The site posed a mixed chemical problem: the helices of the target, a ubiquinone biosynthesis protein, presented nonpolar side chains interspersed with acidic and basic ones. A nanobody had to cover the former without burying the latter unpaired. All structures and outcomes described here came from computational prediction, and none was confirmed by experiment.

Target: MQELIKKKLFESALKIIPFEGWGPDLLVKAERAVNLPEGIASVLFPSGINDFFEYYIEEIDREMLSVYKDSIGSNLKVHQRIRQCIISRIEVLVRNKSVAARALAFLAMPINYALSLRTLWKTVDLIWYEAGRDQSTDFNYYTKRGLLAGVYSSTILYWINDESENFTETVGFLDRRLEDVHKIYKAKEKFAGVISL

Starting nanobody: QVQLQESGGGLVQAGGSLRLSCAASGIDVSISNAAWYRQTPGKQRERIAIIRVLGNTHYVDSVKGRFTISRDDAKNTMYLQMNSLIPEDTAVYYCNLIEPSPVGKENFWGRGTQVTVSS

Structure prediction before any mutation:
Amino acid sequence: MQELIKKKLFESALKIIPFEGWGPDLLVKAERAVNLPEGIASVLFPSGINDFFEYYIEEIDREMLSVYKDSIGSNLKVHQRIRQCIISRIEVLVRNKSVAARALAFLAMPINYALSLRTLWKTVDLIWYEAGRDQSTDFNYYTKRGLLAGVYSSTILYWINDESENFTETVGFLDRRLEDVHKIYKAKEKFAGVISL
Amino acid sequence: QVQLQESGGGLVQAGGSLRLSCAASGIDVSISNAAWYRQTPGKQRERIAIIRVLGNTHYVDSVKGRFTISRDDAKNTMYLQMNSLIPEDTAVYYCNLIEPSPVGKENFWGRGTQVTVSS
């Protein structure tokens, strides 16, 4: 029951956000547009727009994994799985690209920095857990997630302004960022080999 | 409302070719994951080819090299080119579009088109 009402509000809000952004009145307008009882959005999202924004990210994270798991083949290396996971997230977002652009602008506001860091880390941790977990124990926990956060966030920012057919420029950008991570791993191995002498 | 219409099926001799088409309305093929499935009587429906939003394709081993999935975004249509057909390819072929979104993904199916390969 509550989940069905949350979904109805979410669908309504997705239509409003391209024109008005993630404003404080978003939930009231979404509620009214689909004739829900007055005040239901305040019950479901007690912290208002911040709770709703976290719900939005959680739904995107869930759908990203669903699409990723449908697309993943056997015998892929870790970087190929991470690549596919990020691509799958773009597939979820492409229909509502303007909503995603507005979400990035919302998260860029200084008042939202804690929300921004929390949601970024949650998404990165999820990608690493689902796509990266078969890989080496040579990277420490925080280094792996920090590097992935850089690749993920920069790729989404690049994608927002990409008008190329099938987003081929974004795919190229992602591949270059994954190669950058590989270079860092190579440099780390070289340093470790010098120390062991 | 979403409608998918397959066409291009029929009877063909082994070694021949067919091109299946799936015309879509009410859904944008260019931002959907598009797939072809086939089903023989008594067996589960099997995905044989997929083309994703960003253009990458995947095929099951039994059709790889013989079948090619493609789409024409201007016509809102996807295709399956089937070459070097064998009797084992005899099945009902279904087009499938998966619309990913933050609110969930929806599967849309055509009614199917019969392909029969005679020996």
């Amino acid at each position: 029951m509550q989940e069905l009402i949350k979904k109805k509000l979410f669908e309504s809000a997705l239509k409003i956000i391209p024109f008005e952004g993630w404003g404080p009145d978003l939930l009231v307008k979404a509620e009214r547009a689909v004739n829900l009882p007055e005040g239901i959005a305040s019950v479901l999202f007690p912290s208002g727009i911040n709770d709703f924004f976290e719900y939005y990210i959680e739904e995107i994270d869930r759908e990203m994994l669903s699409v990723y798991k449908d697309s993943i083949g056997s015998n892929l290396k870790v970087h190929q799985r991470i690549r596919q996971c990020i691509i799958s997230r773009i597939e979820v977002l492409v229909r509502n690209k303007s909503v995603a652009a507005r979400a990035l602008a919302f998260l860029a506001m200084p008042i939202n920095y804690a929300l921004s860091l929390r949601t970024l880390w949650k998404t990165v941790d999820l990608i690493w857990y689902e796509a990266g977990r078969d890989q080496s124990t040579d990277f420490n926990y925080y280094t792996k997630r920090g590097l992935l956060a850089g690749v993920y966030s920069s790729t989404i920012l690049y994608w927002i302004n990409d008008e190329s057919e099938n987003f081929t420029e974004t795919v190229g950008f992602l591949d270059r960022r994954l190669e950058d991570v590989h270079k860092i791993y190579k440099a780390k191995e070289k340093f470790a080999g010098v120390i062991s002498l | 409302q979403v409608q998918l219409q397959e066409s291009g099926g029929g009877l063909v001799q082994a070694g021949g070719s067919l091109r299946l088409s799936c015309a879509a309305s009410g859904i944008d093929v260019s931002i959907s994951n598009a797939a072809w499935y086939r089903q023989t009587p008594g067996k589960q429906r099997e995905r044989i080819a997929i083309i994703r939003v960003l253009g990458n394709t995947h095929y099951v081993d039994s059709v790889k090299g013989r079948f090619t999935i493609s789409r024409d975004d201007a016509k809102n249509t996807m295709y399956l080119q089937m070459n070097s057909l064998i009797p084992e390819d005899t099945a009902v072929y279904y087009c499938n579009l998966i619309e990913p979104s933050p609110v969930g993904k929806e599967n849309f199916w055509g009614r199917g088109t019969q392909v029969t390969v005679s020996s």

Residues were numbered sequentially along each chain, without an antibody numbering scheme. Initially, the nanobody's CDR1 and CDR2 converged around target Glu91, while CDR3 reached across to target Phe10. Every swap was made in the nanobody, and each candidate was built on and compared with the running best, at first the starting design.

## Candidate 1

Serine in place of Glu99, aspartate in place of Pro100, serine in place of Gly104 and isoleucine in place of Lys105 scored far below the starting design. No reliable pose emerged. These CDR3 swaps removed the side chains that had formed salt bridges to target Arg95 and Asp70, and put an acid where proline had contacted target Glu91 and Val92. Their individual effects could not be separated.

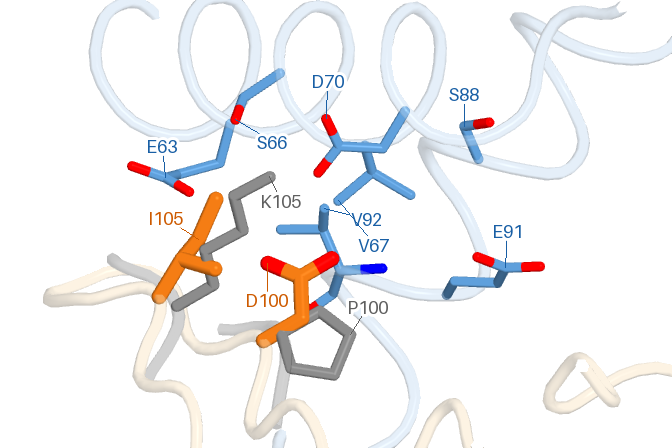
Asp100 and Ile105 overlaid on the earlier pose near target Asp70, Glu91 and Val92, with old side chains gray, new ones orange and target residues blue. Throughout, dashed lines are the polar contacts of just the one model drawn; a bond that most other predictions lack is treated as absent in the text.

## Candidate 2

Arginine in place of Asn33, isoleucine in place of Val53, isoleucine in place of Pro100 and glutamine in place of Lys105 were together predicted to boost binding. In CDR1, position 33 traded a hydrogen bond to target Glu91 for a salt bridge to Asp70. In CDR2, Ile53 reached target Val94 and added a backbone hydrogen bond to Glu91. Ile100 lay against the target's Val67 and Val92, while Gln105 gave up lysine's salt bridge but hydrogen-bonded to target Glu63 and Ser66. Better nonpolar coverage may have contributed, although no swap was isolated. All four entered the running best.

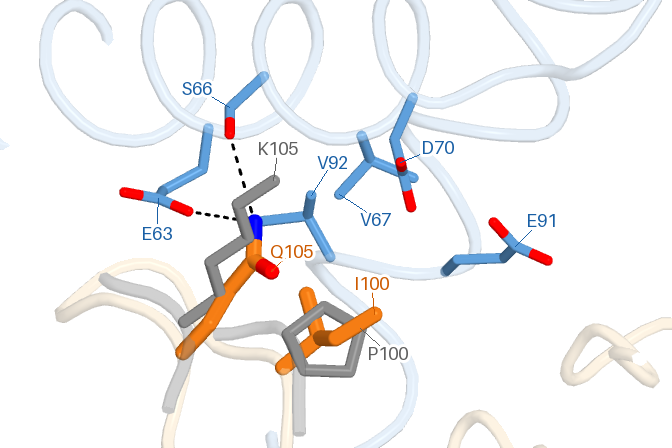
Ile100 and Gln105 with target Glu63, Ser66, Val67 and Val92.

## Candidate 3

With glutamine in place of Gly104, the modelled interaction became much weaker. Both residues only grazed target Glu63, so the contacts offered no explanation. Glycine permits backbone angles that other residues resist, and CDR3 may have depended on them.

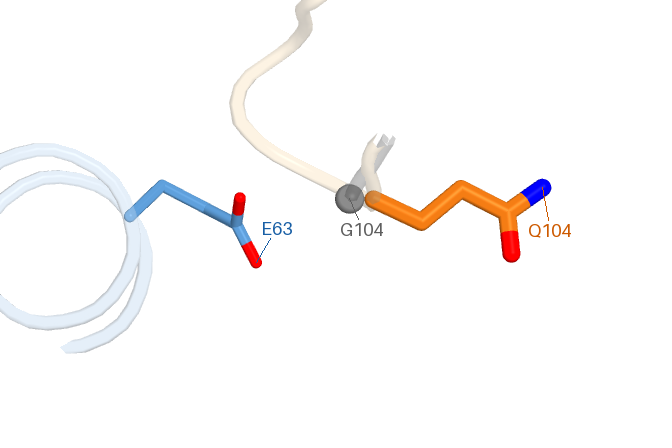
Gln104 beside target Glu63.

## Candidate 4

Glutamate in place of Ser32 and phenylalanine in place of Leu54 were expected to hurt greatly, and the complex could not be modelled with confidence. Ser32 in CDR1 had hydrogen-bonded to target Arg95, and Leu54 in CDR2 had rested against target Ile87 and Phe167. Either larger side chain might have crowded its site.

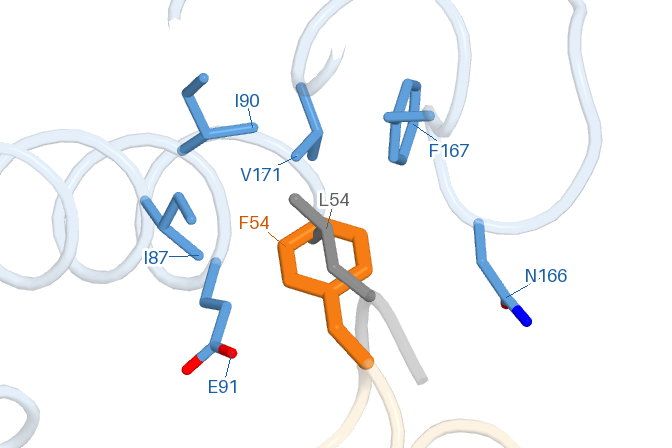
Phe54 with target Ile87, Ile90, Phe167 and Val171.

## Candidate 5

Arginine in place of Ser101 and serine in place of Gly104 scored far below the running best, with no dependable pose. Both original CDR3 residues had made only glancing contact, Ser101 with target Glu63, Val92 and Asn96. A disturbed loop therefore seemed likelier than a lost interaction.

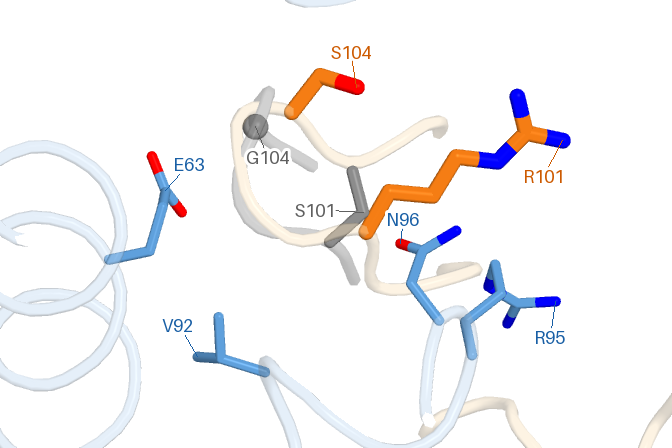
Arg101 and Ser104 overlaid on the earlier pose near target Glu63, Val92 and Asn96.

## Candidate 6

Glutamine in place of His58 and leucine in place of Val103 were predicted to be beneficial. Gln58 in CDR2 preserved the contact with target Ile72 and added a hydrogen bond to its backbone. In CDR3, the longer Leu103 shifted its packing from target Lys7 to Leu14, while retaining Phe10, Glu11 and the backbone hydrogen bond to Lys7. Either change could have supplied the gain, and both were carried forward.

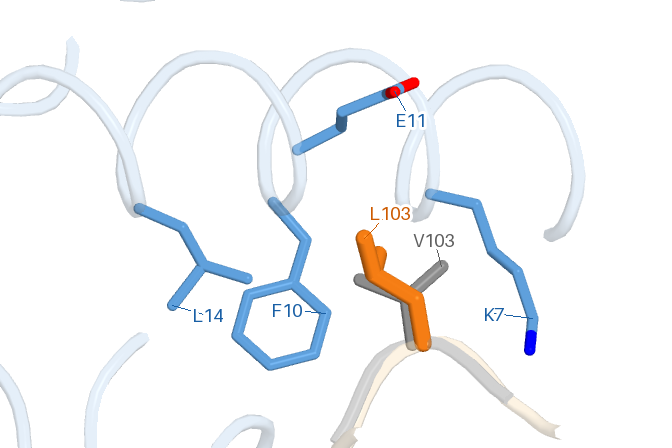
Leu103 with target Lys7, Phe10, Glu11 and Leu14.

## Candidate 7

Methionine in place of Ile31, tyrosine in place of Leu54, serine in place of Pro102 and serine in place of Gly104 were predicted to diminish binding sharply. The pose became uncertain. Ile31 had covered target Val94 and Arg95, Leu54 a patch of Ile87, Ile90, Phe167 and Val171, and Pro102 another of Phe10, Ile60 and Val92. Hydroxyl groups plausibly suited these two nonpolar patches poorly, but no single cause could be assigned.

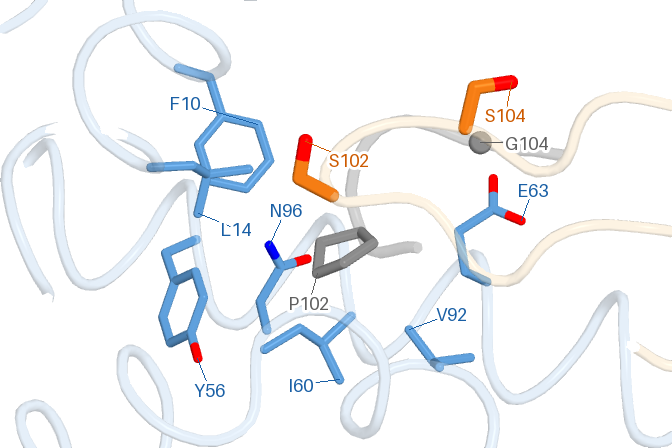
Ser102 and Ser104 overlaid on the earlier pose near target Phe10, Ile60, Glu63 and Val92.

## Candidate 8

Isoleucine in place of Pro102 scored below the running best. It kept proline's partners and also reached target Leu14 and Tyr56, but neighboring Leu103 lost its backbone hydrogen bond to target Lys7. Proline's ring restricts the backbone, and its hold on the loop may have been worth more than the extra packing.

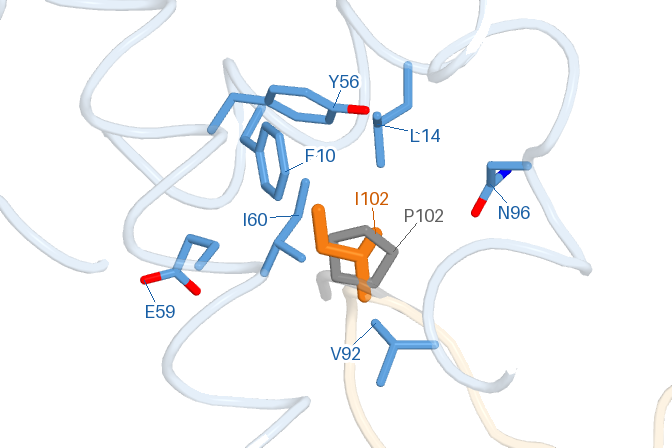
Ile102 with target Phe10, Leu14, Tyr56, Ile60 and Val92.

## Candidate 9

Valine in place of Arg52, arginine in place of Tyr59, leucine in place of Pro102 and isoleucine in place of Leu103 greatly weakened the modelled interaction. In CDR2, Val52 could replace neither the salt bridge to target Glu91 nor the hydrogen bond to Ser88, and Arg59 found no stable partner. Leu102 added target Leu14 and Asn96, but Ile103 lost Leu14 and the backbone bond to Lys7, and Gln105 released target Glu63. The polar losses probably outweighed the new packing.

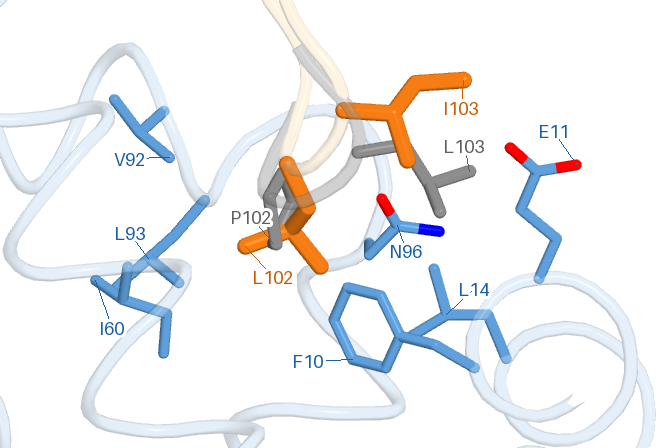
Leu102 and Ile103 with target Phe10, Glu11, Leu14 and Ile60.

## Candidate 10

Histidine in place of Arg33, leucine in place of Ile50, glycine in place of Ser101 and phenylalanine in place of Leu103 were predicted to be strongly deleterious. No trustworthy pose was obtained. Arg33 had paired with target Asp70 and Glu91, Ile50 had touched target Ile72, and Leu103 had fitted beside target Phe10 and Leu14. With all three CDRs altered, the cause remained unresolved.

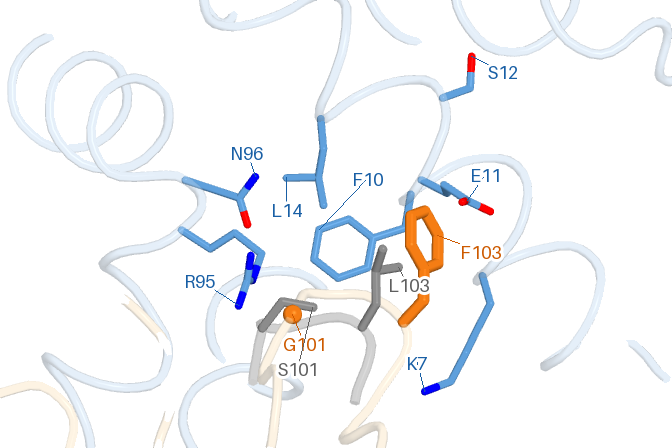
Gly101 and Phe103 overlaid on the earlier pose near target Phe10, Leu14 and Asn96.

## Candidate 11

Serine in place of Gly104, on its own, scored far below the running best and left no credible pose. Since glycine merely brushed target Glu63, a role in loop shape again seemed likely. This swap might by itself have accounted for candidates 1, 5 and 7, which consequently said little about their other swaps.

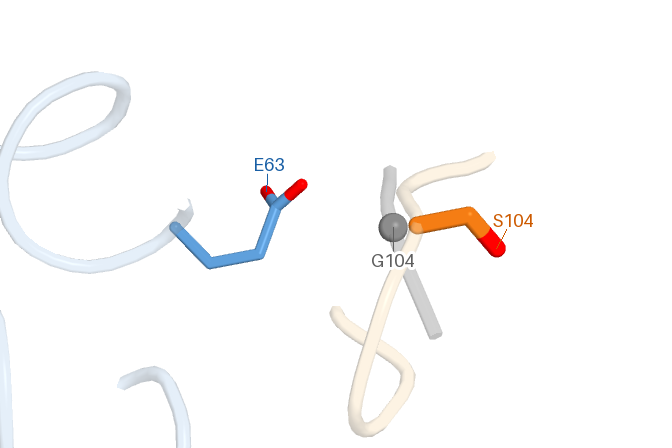
Ser104 overlaid on the earlier pose beside target Glu63.

## Candidate 12

With phenylalanine in place of Arg33, the modelled interaction became stronger. The salt bridges to target Asp70 and Glu91 disappeared, as did the backbone bond from Ile53 to Glu91, and the ring settled against target Val67 and Glu91. Burying nonpolar surface may have been worth more than those ion pairs, particularly as the nanobody's Arg52 still paired with Glu91. Phe33 joined the running best.

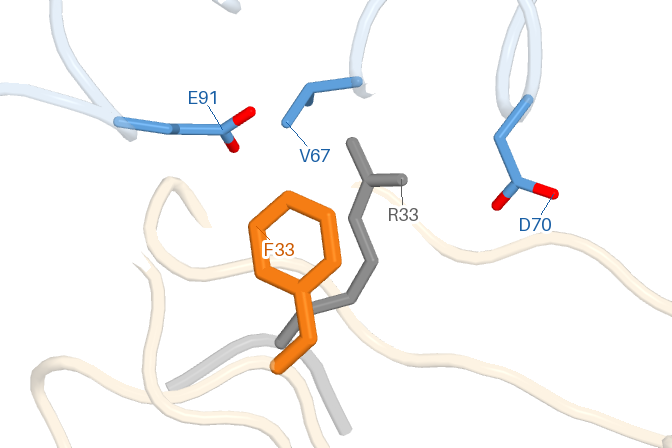
Phe33 with target Val67, Asp70 and Glu91.

## Candidate 13

Leucine in place of Arg52 was expected to hurt severely, and the model found no convincing pose. Arginine had hydrogen-bonded to target Ser71 and Ser88 and formed a salt bridge with Glu91. Leucine could do none of this and presumably left the acid without a countercharge, consistent with the valine in candidate 9.

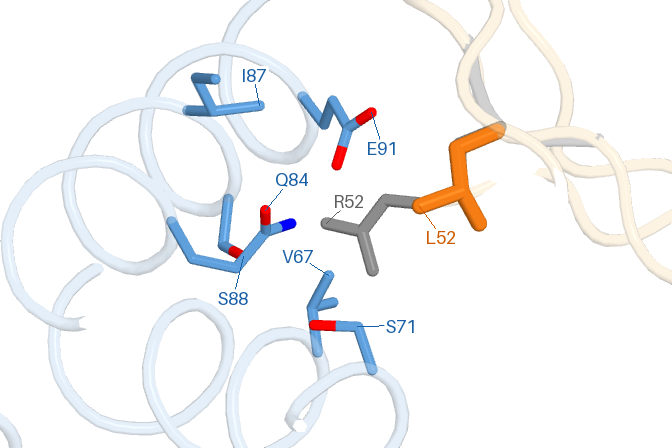
Leu52 overlaid on the earlier pose near target Ser71, Ser88 and Glu91.

## Candidate 14

Leucine in place of Arg52, threonine in place of Ile53, serine in place of Leu54 and leucine in place of Pro102 scored far below the running best. The pose was again unreliable. Losing Arg52 had sufficed before, so any added cost of thinning CDR2's nonpolar cover over target Ile87, Ile90, Val94 and Phe167, or of removing the proline, was hidden.

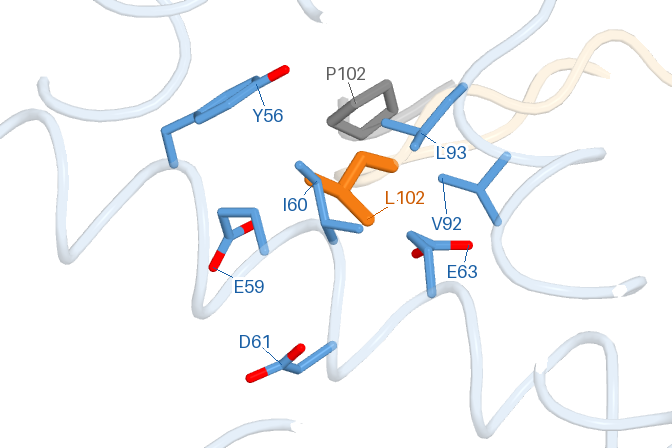
Leu102 overlaid on the earlier pose near target Tyr56, Ile60 and Val92.

## Candidate 15

Phenylalanine in place of Ile53 and glutamate in place of Gly104 were predicted to diminish binding greatly, and yielded no well-defined complex. Ile53 had lain against target Glu91 and Val94, where a ring might have been too bulky. However, Glu104 both removed the sensitive glycine and brought an acid near target Glu63, which could have been enough.

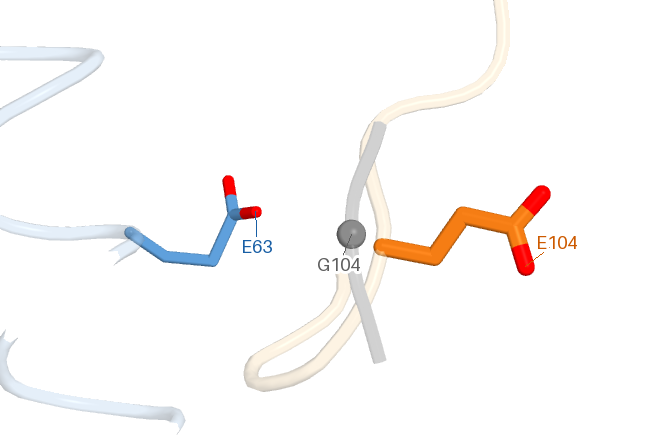
Glu104 overlaid on the earlier pose beside target Glu63.

## Candidate 16

Tyrosine in place of Phe33 and serine in place of Pro102 made the modelled interaction much weaker. Tyr33 hydrogen-bonded to target Glu91 but left Val67, while Arg52 stopped packing against Glu91 and gained a bond to the target's Asp70 backbone. Ser102 exchanged target Val92 for Glu59. Each swap thus sacrificed a nonpolar contact, and either could have been responsible.

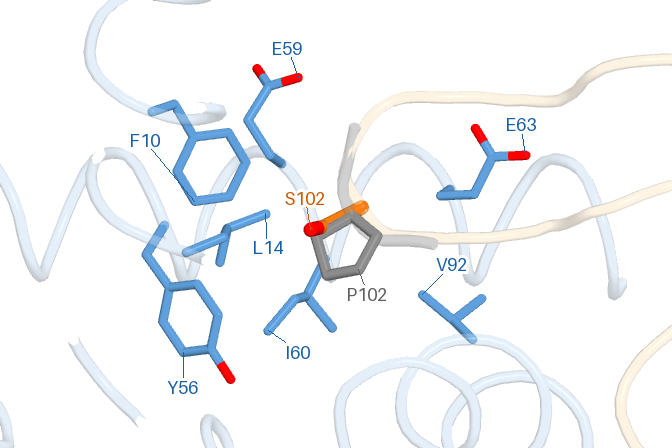
Ser102 with target Phe10, Glu59, Ile60 and Val92.

## Candidate 17

Tryptophan in place of Ile100 was predicted to be deleterious. The indole hydrogen-bonded to target Glu63 and spread over Ser66, Val67 and Asp70, but abandoned Val92. Although Ile53 regained its backbone bond to target Glu91, Gln105 lost its bonds to Glu63 and Ser66, suggesting that the large ring had displaced a useful neighbor.

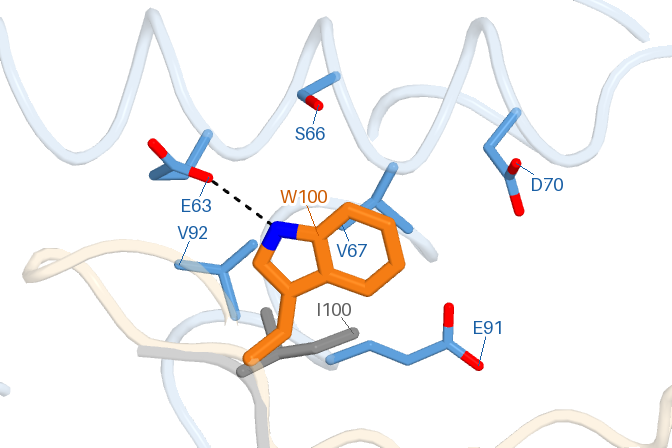
Trp100 with target Glu63, Ser66, Val67, Asp70 and Val92.

## Candidate 18

Serine in place of Gly55 was predicted to be neutral. This CDR2 position went from grazing target Asn166 to hydrogen-bonding with it, and Leu54 gained contact with target Val171. The new bond may only have replaced one to water. The swap was not retained.

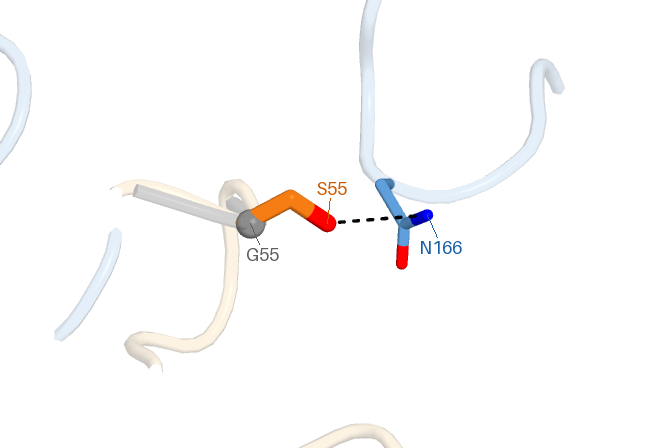
Ser55 beside target Asn166.

## The resulting design

Candidate 12 was the overall best, combining Phe33, Ile53, Gln58, Ile100, Leu103 and Gln105. It scored far above the starting design, with a confidently predicted interface.

Final nanobody: QVQLQESGGGLVQAGGSLRLSCAASGIDVSISFAAWYRQTPGKQRERIAIIRILGNTQYVDSVKGRFTISRDDAKNTMYLQMNSLIPEDTAVYYCNLIEISPLGQENFWGRGTQVTVSS

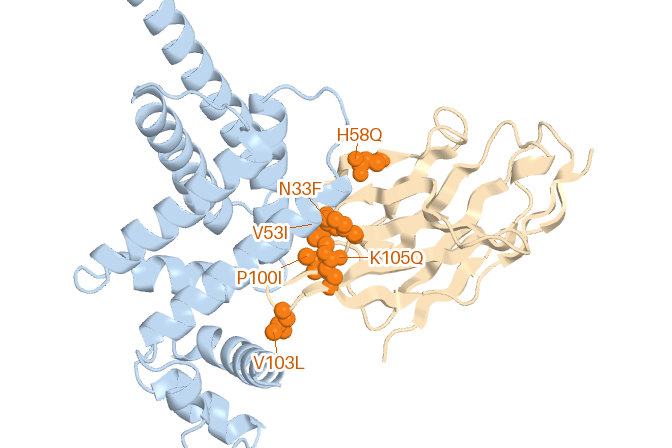
The final complex, with the target pale blue, the nanobody pale orange and side chains differing from the start as orange spheres.

## What the predictions favored

The predictions favored Arg52 as the partner for target Glu91, Ser71 and Ser88, surrounded by nonpolar side chains: Phe33 on target Val67, Ile53 on Val94, and Leu54 on Ile87, Ile90 and Phe167. In CDR3, they favored Ile100 across target Val67 and Val92, Pro102 against Phe10 and Ile60, Leu103 reaching Leu14, and glycine at 104 despite its minimal contact.

Polar residues completed the interface, with Glu99 pairing with target Arg95, framework Arg47 with target Asp70, and Gln105 hydrogen-bonding to target Glu63 and Ser66. Single swaps supported Phe33, Arg52, Ile100, Pro102 and Gly104; the other preferences rested on grouped swaps or modelled contacts.

The changes to avoid were a side chain at 104, an aliphatic residue at 52, replacement of Pro102 and a bulky ring at 100. Added contacts brought no predicted benefit when they came at the expense of neighboring CDR3 hydrogen bonds.